Substitutions in an 87-residue minibinder against an AbrB-family DNA-binding domain

The surface that the binder covers is built mostly from strands and loops, with one helical lysine joining in. It belongs to a looped-hinge helix DNA-binding domain-containing protein of the AbrB family, from Bacillaceae; proteins of this family are bacterial DNA-binding transcription regulators. The surface is chemically mixed, with nonpolar side chains, lysines, small polar groups and a pair of neighboring glutamates.

Target sequence: MEQYKCKELNKSGIVILPKKWRDRFALKPGNLVDLEYDNSAIVIKKHMHETKNNSRVINEEGSVLLPMELRNLMGLTPQDEFCLYIDEDNERFIVKAN
Sequence of the starting binder: GYKMKKLIVVIIAYEGRNLLRIEAKNIKDVLKVLKERNITIEDLKEIIDNYPGYFIRLMLKDLETGDYEEGEEFTEEEFIALLKAAQ

Folding the sequences together gives this model.
């Protein structure tokens, strides 16, 4: 698992998924991703066709809304720092508060 | 040194979905795109007023990598003032 970048959360609550890894994981604009809270982090992965509580669209620029429910569980608010990690072996992104 | 080329990207979004997306070299060119699309400042206000809880973001698109960086977020008042100042 590799740390990609750390930054402050903006007011809109989005994270931008880097194009290289989105492409490698076959995640395209218009697709859905599933987001879940696991082990004090938000896990972002390819949408399964099962019903999930937190699925969000990938916008044209690669942004995905971090659901308020999950941000609350992580204690992440605007201007707090988070880090994005690439879990290449499992084809997923991990968001952790810094 | 070598200069990296980046475009600004203005996004108006509601609930994590883009309502309006404009790529331009600078804020004056944003006005050109709006004019080309026949979108007035009053049309923008109407769009924003119909979607309470909107976000207005300025992003940077790196033309070399195709990746985006976040820039400023604006209130409606700030964004309209920015556009009027560029006219």
């Amino acid at each position: 698992m590799e740390q990609y970048k750390c930054k402050e959360l903006n007011k809109s609550g989005i994270v931008i998924l880097p194009k290289k890894w989105r492409d490698r994981f076959a995640l395209k604009p218009g697709n859905l991703v599933d987001l879940e809270y696991d082990n004090s982090a938000i896990v972002i992965k390819k949408h399964m066709h099962e019903t999930k509580n937190n699925s969000r669209v990938i916008n044209e620029e690669g942004s995905v809304l971090l659901p308020m429910e999950l941000r609350n569980l992580m204690g992440l608010t605007p201007q707090d720092e988070f880090c994005l990690y690439i879990d290449e072996d499992n084809e997923r992104f991990i968001v952790k508060a810094n | 040194g070598y200069k990296m080329k980046k475009l600004i990207v203005v996004i108006i979004a509601y609930e994590g979905r883009n309502l309006l997306r404009i790529e331009a070299k600078n804020i004056k060119d944003v006005l050109k795109v709006l004019k080309e699309r026949n979108i007035t400042i009053e049309d923008l206000k109407e769009i924003i007023d119909n979607y309470p809880g909107y976000f207005i973001r300025l992003m940077l698109k790196d033309l070399e990598t195709g990746d985006y960086e976040e820039g400023e977020e604006f209130t409606e008042e700030e964004f309209i003032a920015l556009l009027k100042a560029a006219q």

On the target, the nonpolar part includes Ile14, Ile16, Val57, Leu65 and Pro18, with Tyr4 nearby. Lys7, Lys11 and Lys19 bring positive charge, Asn10, Ser12, Asn59 and Ser63 are polar, and Glu60 and Glu61 bring negative charge. A binder therefore has to satisfy greasy, polar and charged neighbors at once.

Every structure, contact and binding effect described here is a computational prediction, not a laboratory measurement. Each trial is compared with the parent, meaning the best-ranked design so far, which a variant replaces only if it ranks better. The modelling gives no reliable placement for the starting binder on the target, so its contacts cannot be described.

Trial 1 tests N18D, in the second strand of the binder. The substitution is predicted to be harmful, and the starting design remains the parent. It replaces a neutral amide with a negatively charged carboxylate of similar size. Neither version has a dependable placement, so no contact accounts for the drop.

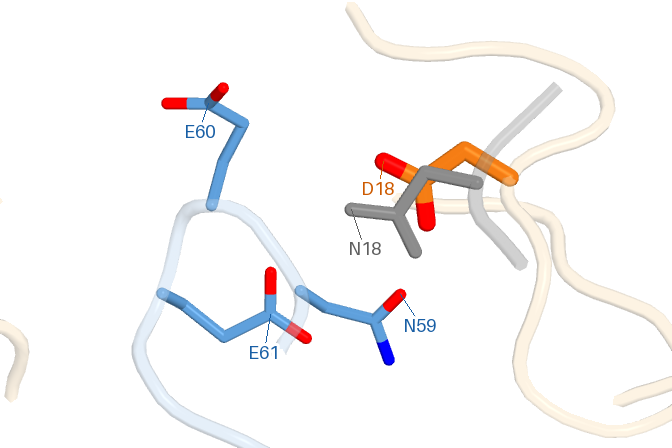
Close-up of N18D, with target residues Asn59, Glu60 and Glu61 in blue, the old side chain in gray and the new one in orange. These views use one predicted model apiece and draw its polar contacts as dashes; the description keeps to bonds found in a majority of the models.

Trial 2 combines I11F+T65S+E70I, in the first strand, a loop and the fourth strand of the binder. Together they are predicted to boost binding, and the triple variant becomes the parent. A placement now emerges in which binder Phe11 packs against target Glu60 and Glu61, and binder Ile70 against target Pro18, while Ser65 has no lasting contact. The Ile70 contact is plausibly favorable because both partners are nonpolar, but the three changes arrive together and the gain cannot be assigned to any one of them.

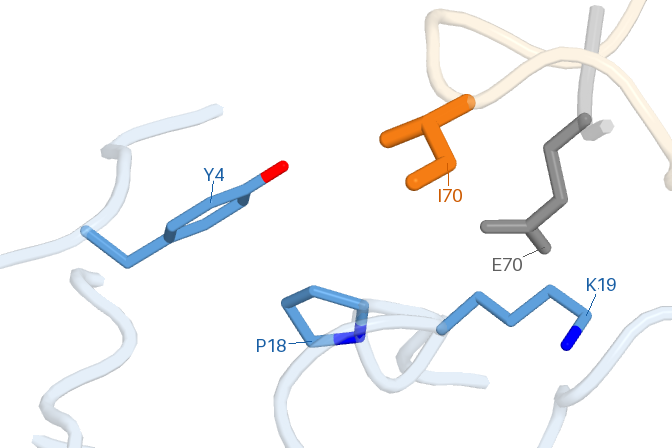
Close-up of E70I, with the old binder laid onto the new pose and target residues Tyr4, Pro18 and Lys19 drawn.

Trial 3 tests A13Q, in the first strand of the binder. The variant ranks worse, and the parent stands. Ala13 has no lasting contact with the target, and the longer, polar glutamine comes with the loss of a dependable placement. The contacts do not show why.

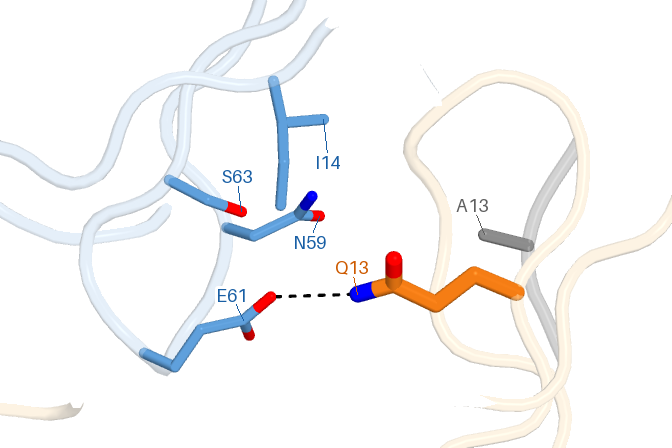
Close-up of A13Q, with target residues Ile14, Asn59, Glu61 and Ser63 drawn.

Trial 4 combines E15W+Y68H+I70V, the first in a loop and the other two in the fourth strand of the binder. Predicted affinity falls steeply, and the parent is kept. In the parent, Glu15 makes only a marginal contact with target Leu65, Tyr68 hydrogen-bonds to target Glu60 and packs against Glu61, and Ile70 packs against Pro18. The variant has no dependable placement, so all of these contacts become uncertain. Which of the three substitutions does the damage is not resolved.

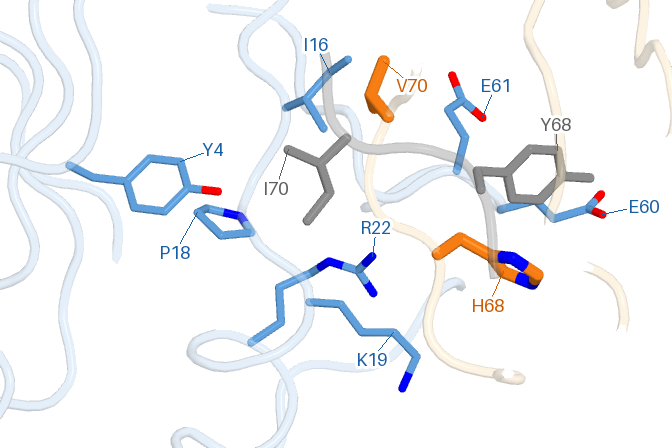
Close-up of Y68H and I70V, with the variant laid onto the earlier design's pose and target residues Tyr4, Ile16, Pro18, Lys19, Arg22, Glu60 and Glu61 drawn.

Trial 5 tests R21F, in the second strand of the binder. Predicted affinity rises, and the variant becomes the parent. Arg21 had packed against target Glu60 and formed a salt bridge with it; Phe21 gives up that charge pairing and packs against both Glu60 and Glu61. The whole placement shifts as well. Binder Asn18 now hydrogen-bonds to Glu60, Arg57 to Ser12, and the side chain of Asp67 to the backbone of Lys19, while Arg57 loses a salt bridge with Glu61 and Phe11 its packing on Glu60. The gain may reflect this rearrangement as much as the new ring itself.

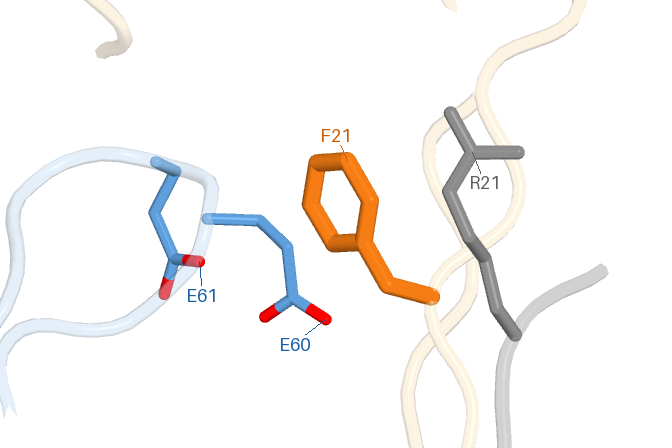
Close-up of R21F, with target residues Glu60 and Glu61 drawn.

Trial 6 tests M59S, in the third strand of the binder. The substitution is predicted to be severely harmful, and the parent is retained. Met59 packs against target Glu61, whereas the serine variant has no dependable placement. A likely reason is that serine is too short and too polar to replace the methionine's bulk.

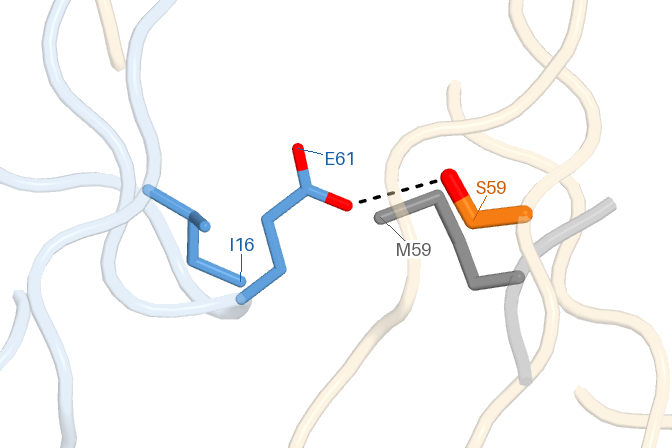
Close-up of M59S, with target residues Ile16 and Glu61 drawn.

Trial 7 tests F11T, in the first strand of the binder. This variant ranks better and becomes the parent. The local change is small, since Phe11 and Thr11 each make only a marginal contact with target Glu61. Elsewhere, binder Arg57 regains its salt bridge with Glu61. Perhaps the smaller threonine leaves this opposite-charge pairing easier to form, though the contacts alone cannot prove the link.

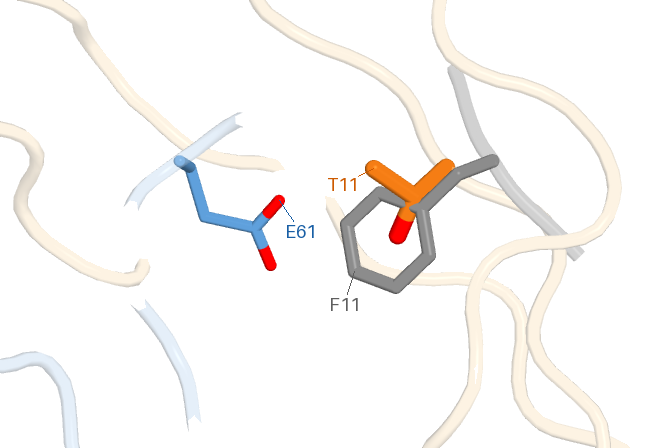
Close-up of F11T, with target residue Glu61 drawn.

Trial 8 tests E69A, in the fourth strand of the binder. It is predicted to diminish binding, and the parent is unchanged. Glu69 has slight contacts with target Lys5 and Ile16; Ala69 keeps only the one with Ile16. Removing a negative charge near a lysine offers a modest explanation, although no salt bridge is seen in the parent.

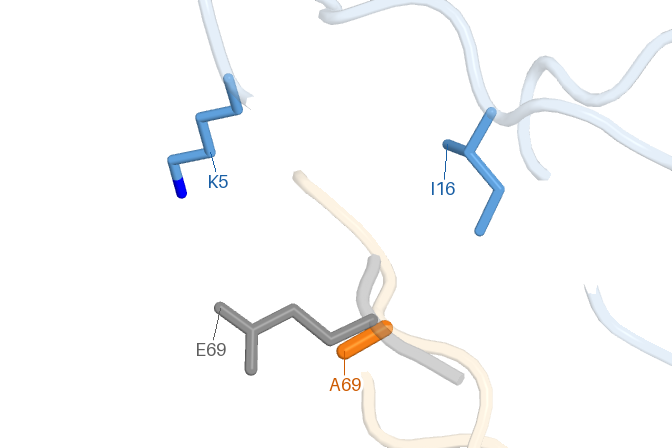
Close-up of E69A, with target residues Lys5 and Ile16 drawn.

Trial 9 tests Y68R, in the fourth strand of the binder. The variant ranks far worse, and the parent stays. Tyr68 packs against target Ile16 and Glu61, and with arginine the dependable placement is gone. Arginine could in principle pair with Glu61, so the result suggests that its charge does not make up for the lost aromatic ring.

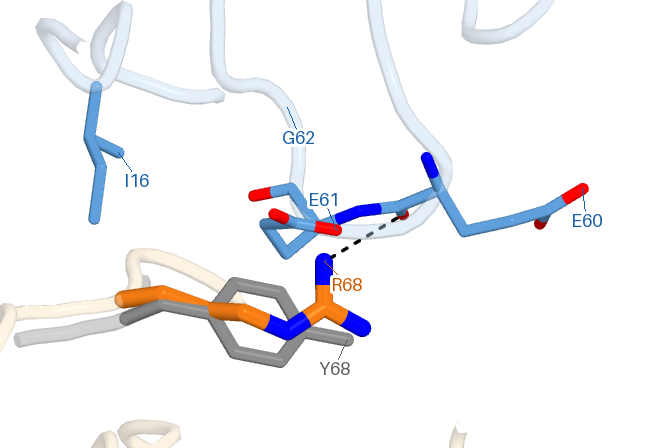
Close-up of Y68R, with target residues Ile16, Glu60, Glu61 and Gly62 drawn.

Trial 10 tests F21L, in the second strand of the binder. Predicted affinity decreases sharply, and the parent is not replaced. Phe21 packs against both target glutamates, but Leu21 reaches only Glu61. Two contacts appear elsewhere, binder Arg17 packing on Val57 and binder Glu73 forming a salt bridge with Lys11, yet the ranking still drops. The likely shortfall is leucine's smaller, nonaromatic side chain.

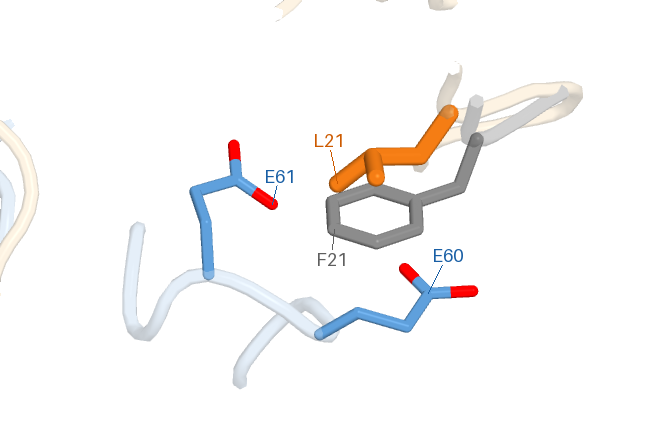
Close-up of F21L, with target residues Glu60 and Glu61 drawn.

Trial 11 tests F21E, at the same position in the second strand. The substitution is predicted to be harmful, and the parent holds its place. The aromatic packing on target Glu60 and Glu61 is replaced by a negative charge close to Glu61, and binder Asn18 loses its hydrogen bond to Glu60. Binder Arg17 gains packing on Val57, and the Glu73 side chain gains a hydrogen bond to the backbone of Lys11. Repulsion between like charges is a reasonable explanation for the net loss.

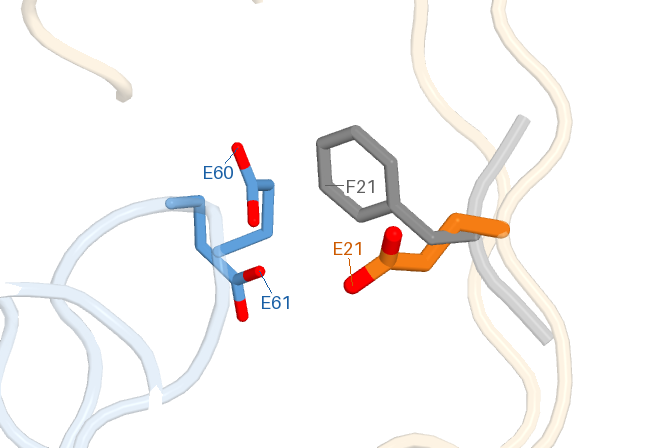
Close-up of F21E, with target residues Glu60 and Glu61 drawn.

Trial 12 tests M59F, in the third strand of the binder. Predicted affinity increases, and the variant becomes the parent. Met59 packs only against target Glu61, while Phe59 packs against Ile14, Ile16 and Glu61. Binder Ile70 gives up its packing on those two isoleucines, Arg17 gains packing on Val57, and Glu73 both packs against Lys11 and hydrogen-bonds to its backbone. The broad nonpolar ring probably suits the isoleucine pair.

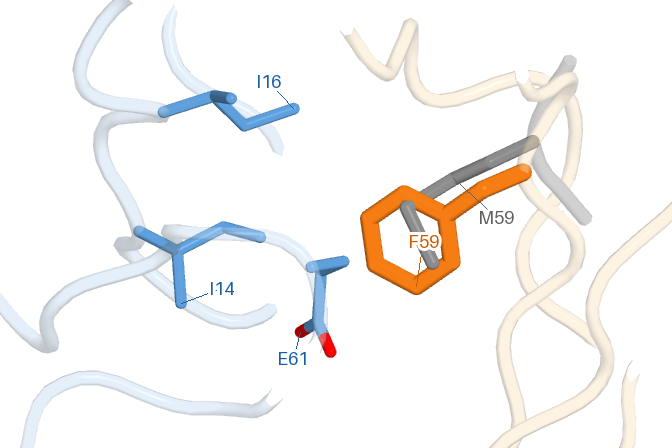
Close-up of M59F, with target residues Ile14, Ile16 and Glu61 drawn.

Trial 13 returns to A13Q, in the first strand, now on the current parent. It ranks worse, and the parent is kept. Here the placement is dependable, and Gln13 forms a hydrogen bond to target Glu61 that alanine cannot make. In the same model, binder Arg57 loses its salt bridge with Glu61, Ile70 its packing on Asn10, and Glu73 its hydrogen bond to the backbone of Lys11. The new polar contact seems to cost more than it brings.

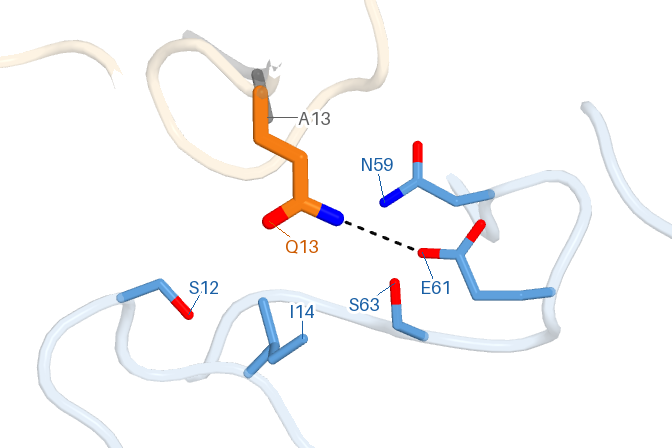
Close-up of A13Q, with target residues Ser12, Ile14, Asn59, Glu61 and Ser63 drawn.

Trial 14 tests F55L, in the third strand of the binder. It is predicted to diminish binding, and the parent remains. Phe55 packs against target Lys11 and Ser12, whereas Leu55 keeps only Ser12. The smaller side chain probably covers less of this patch.

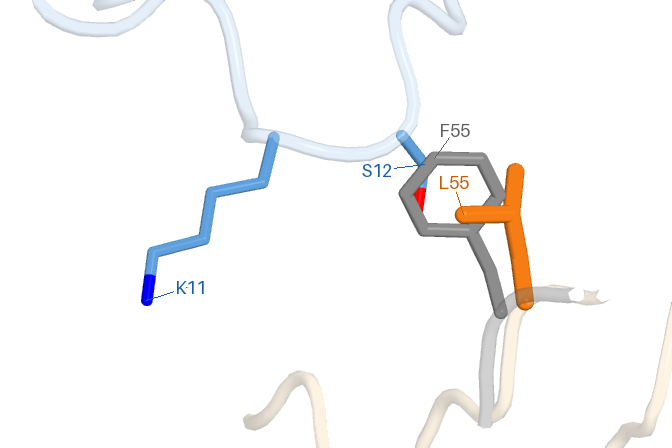
Close-up of F55L, with target residues Lys11 and Ser12 drawn.

Trial 15 tests F55H, at the same third-strand position. Predicted affinity falls, and the parent is unchanged. His55 still packs against target Lys11 and Ser12, so the local contacts do not explain the result. What disappears is binder Glu73's packing on Lys11 and its hydrogen bonds to the backbones of Lys11 and Ser12. Histidine's greater polarity may disturb this neighborhood.

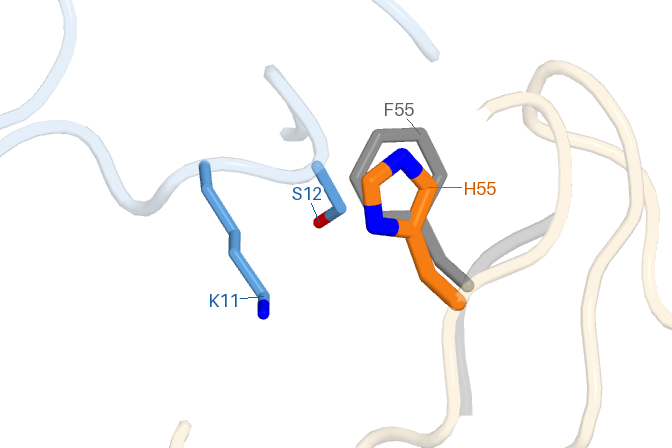
Close-up of F55H, with target residues Lys11 and Ser12 drawn.

Trial 16 tests N18L, in the second strand of the binder. The substitution is predicted to be strongly harmful, and the parent stands. Asn18 packs against target Asn59, hydrogen-bonds to it through its own backbone, and also hydrogen-bonds to Glu60 and Glu61. With leucine no dependable placement remains. A nonpolar side chain cannot replace the amide's hydrogen bonds, which is the probable reason.

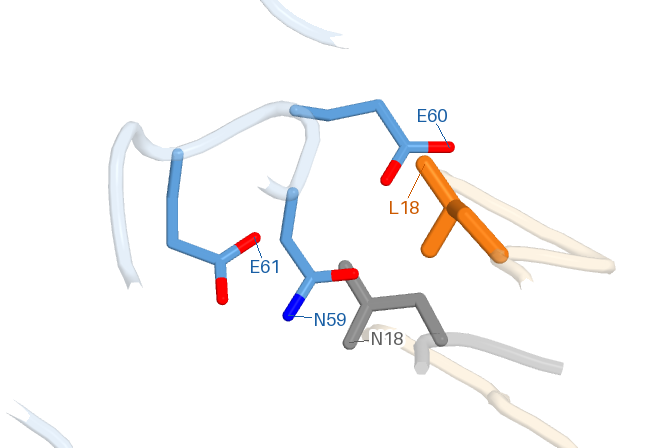
Close-up of N18L, with the variant laid onto the earlier design's pose and target residues Asn59, Glu60 and Glu61 drawn.

Trial 17 combines A13Q+S65T+E72A, in the first strand, a loop and the fourth strand of the binder. Together they rank far worse, and the parent is retained. Gln13 again hydrogen-bonds to target Glu61, position 65 keeps its marginal contact with Lys19, and position 72 has no lasting contact before or after. Binder Ile70 gains packing on Ile14, but Arg57 loses its salt bridge with Glu61, and Glu73 loses both its packing on Lys11 and its hydrogen bond to that residue's backbone. A13Q alone also ranks worse on this parent; the separate effects of S65T and E72A are unknown.

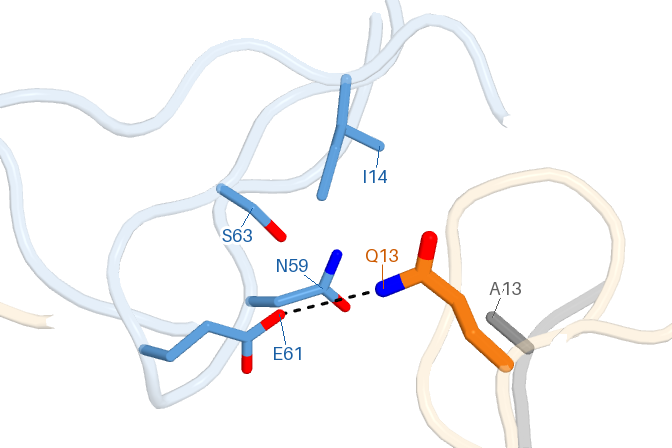
Close-up of A13Q, with target residues Ile14, Asn59, Glu61 and Ser63 drawn.

The overall best is therefore the design from trial 12, which differs from the start by I11T, R21F, M59F, T65S and E70I. It ranks far better than the starting binder and has a confidently predicted interface.

Sequence of the best-ranked binder: GYKMKKLIVVTIAYEGRNLLFIEAKNIKDVLKVLKERNITIEDLKEIIDNYPGYFIRLFLKDLESGDYEIGEEFTEEEFIALLKAAQ

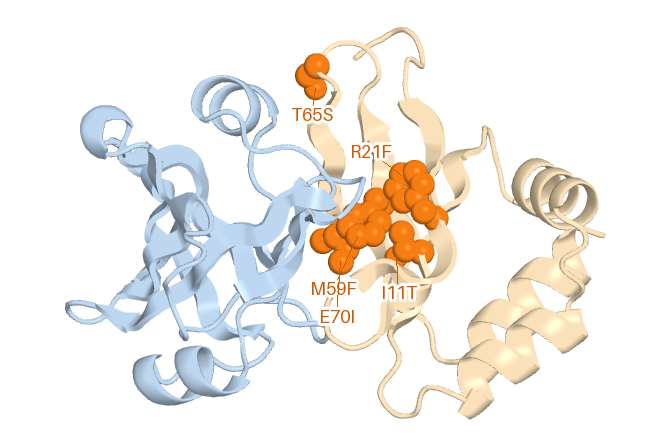
The whole final complex, with the target in pale blue, the binder in pale orange and the side chains that differ from the start as orange spheres.

Taken together, the predictions favor a binder that sets aromatic side chains among well-placed polar and charged ones. Position 59 favors a large nonpolar side chain: phenylalanine ranks above methionine and reaches target Ile14 and Ile16, while serine fails badly. Position 21 favors phenylalanine beside Glu60 and Glu61, over arginine, leucine and glutamate, so neither opposite charge nor greasiness alone is enough there. Position 55 favors phenylalanine against Lys11 and Ser12, over both leucine and histidine. Position 68 favors tyrosine over arginine; histidine was tried only alongside other changes.

Polar partners matter just as much. Asparagine at position 18 serves Asn59, Glu60 and Glu61, and both aspartate and leucine rank worse. In the best model, Arg57 pairs with Glu61 and hydrogen-bonds to Ser12, Asp67 hydrogen-bonds to the backbone of Lys19, and Glu73 engages Lys11 and Ser12. These three were never substituted, so their value is inferred from contacts alone. Glutamate at position 69 is also worth keeping, since alanine ranks worse.

Some positions call for restraint. Alanine at position 13 is favored over glutamine, even though glutamine can hydrogen-bond to Glu61, and threonine at position 11 is favored over phenylalanine. Isoleucine at position 70 sits in the best design, but it was tested only in combinations, as were the changes at position 65, so their individual worth stays open. The predictions advise against shrinking the aromatic contacts, placing negative charge at position 21, or accepting a new hydrogen bond that costs the Arg57 and Glu73 contacts.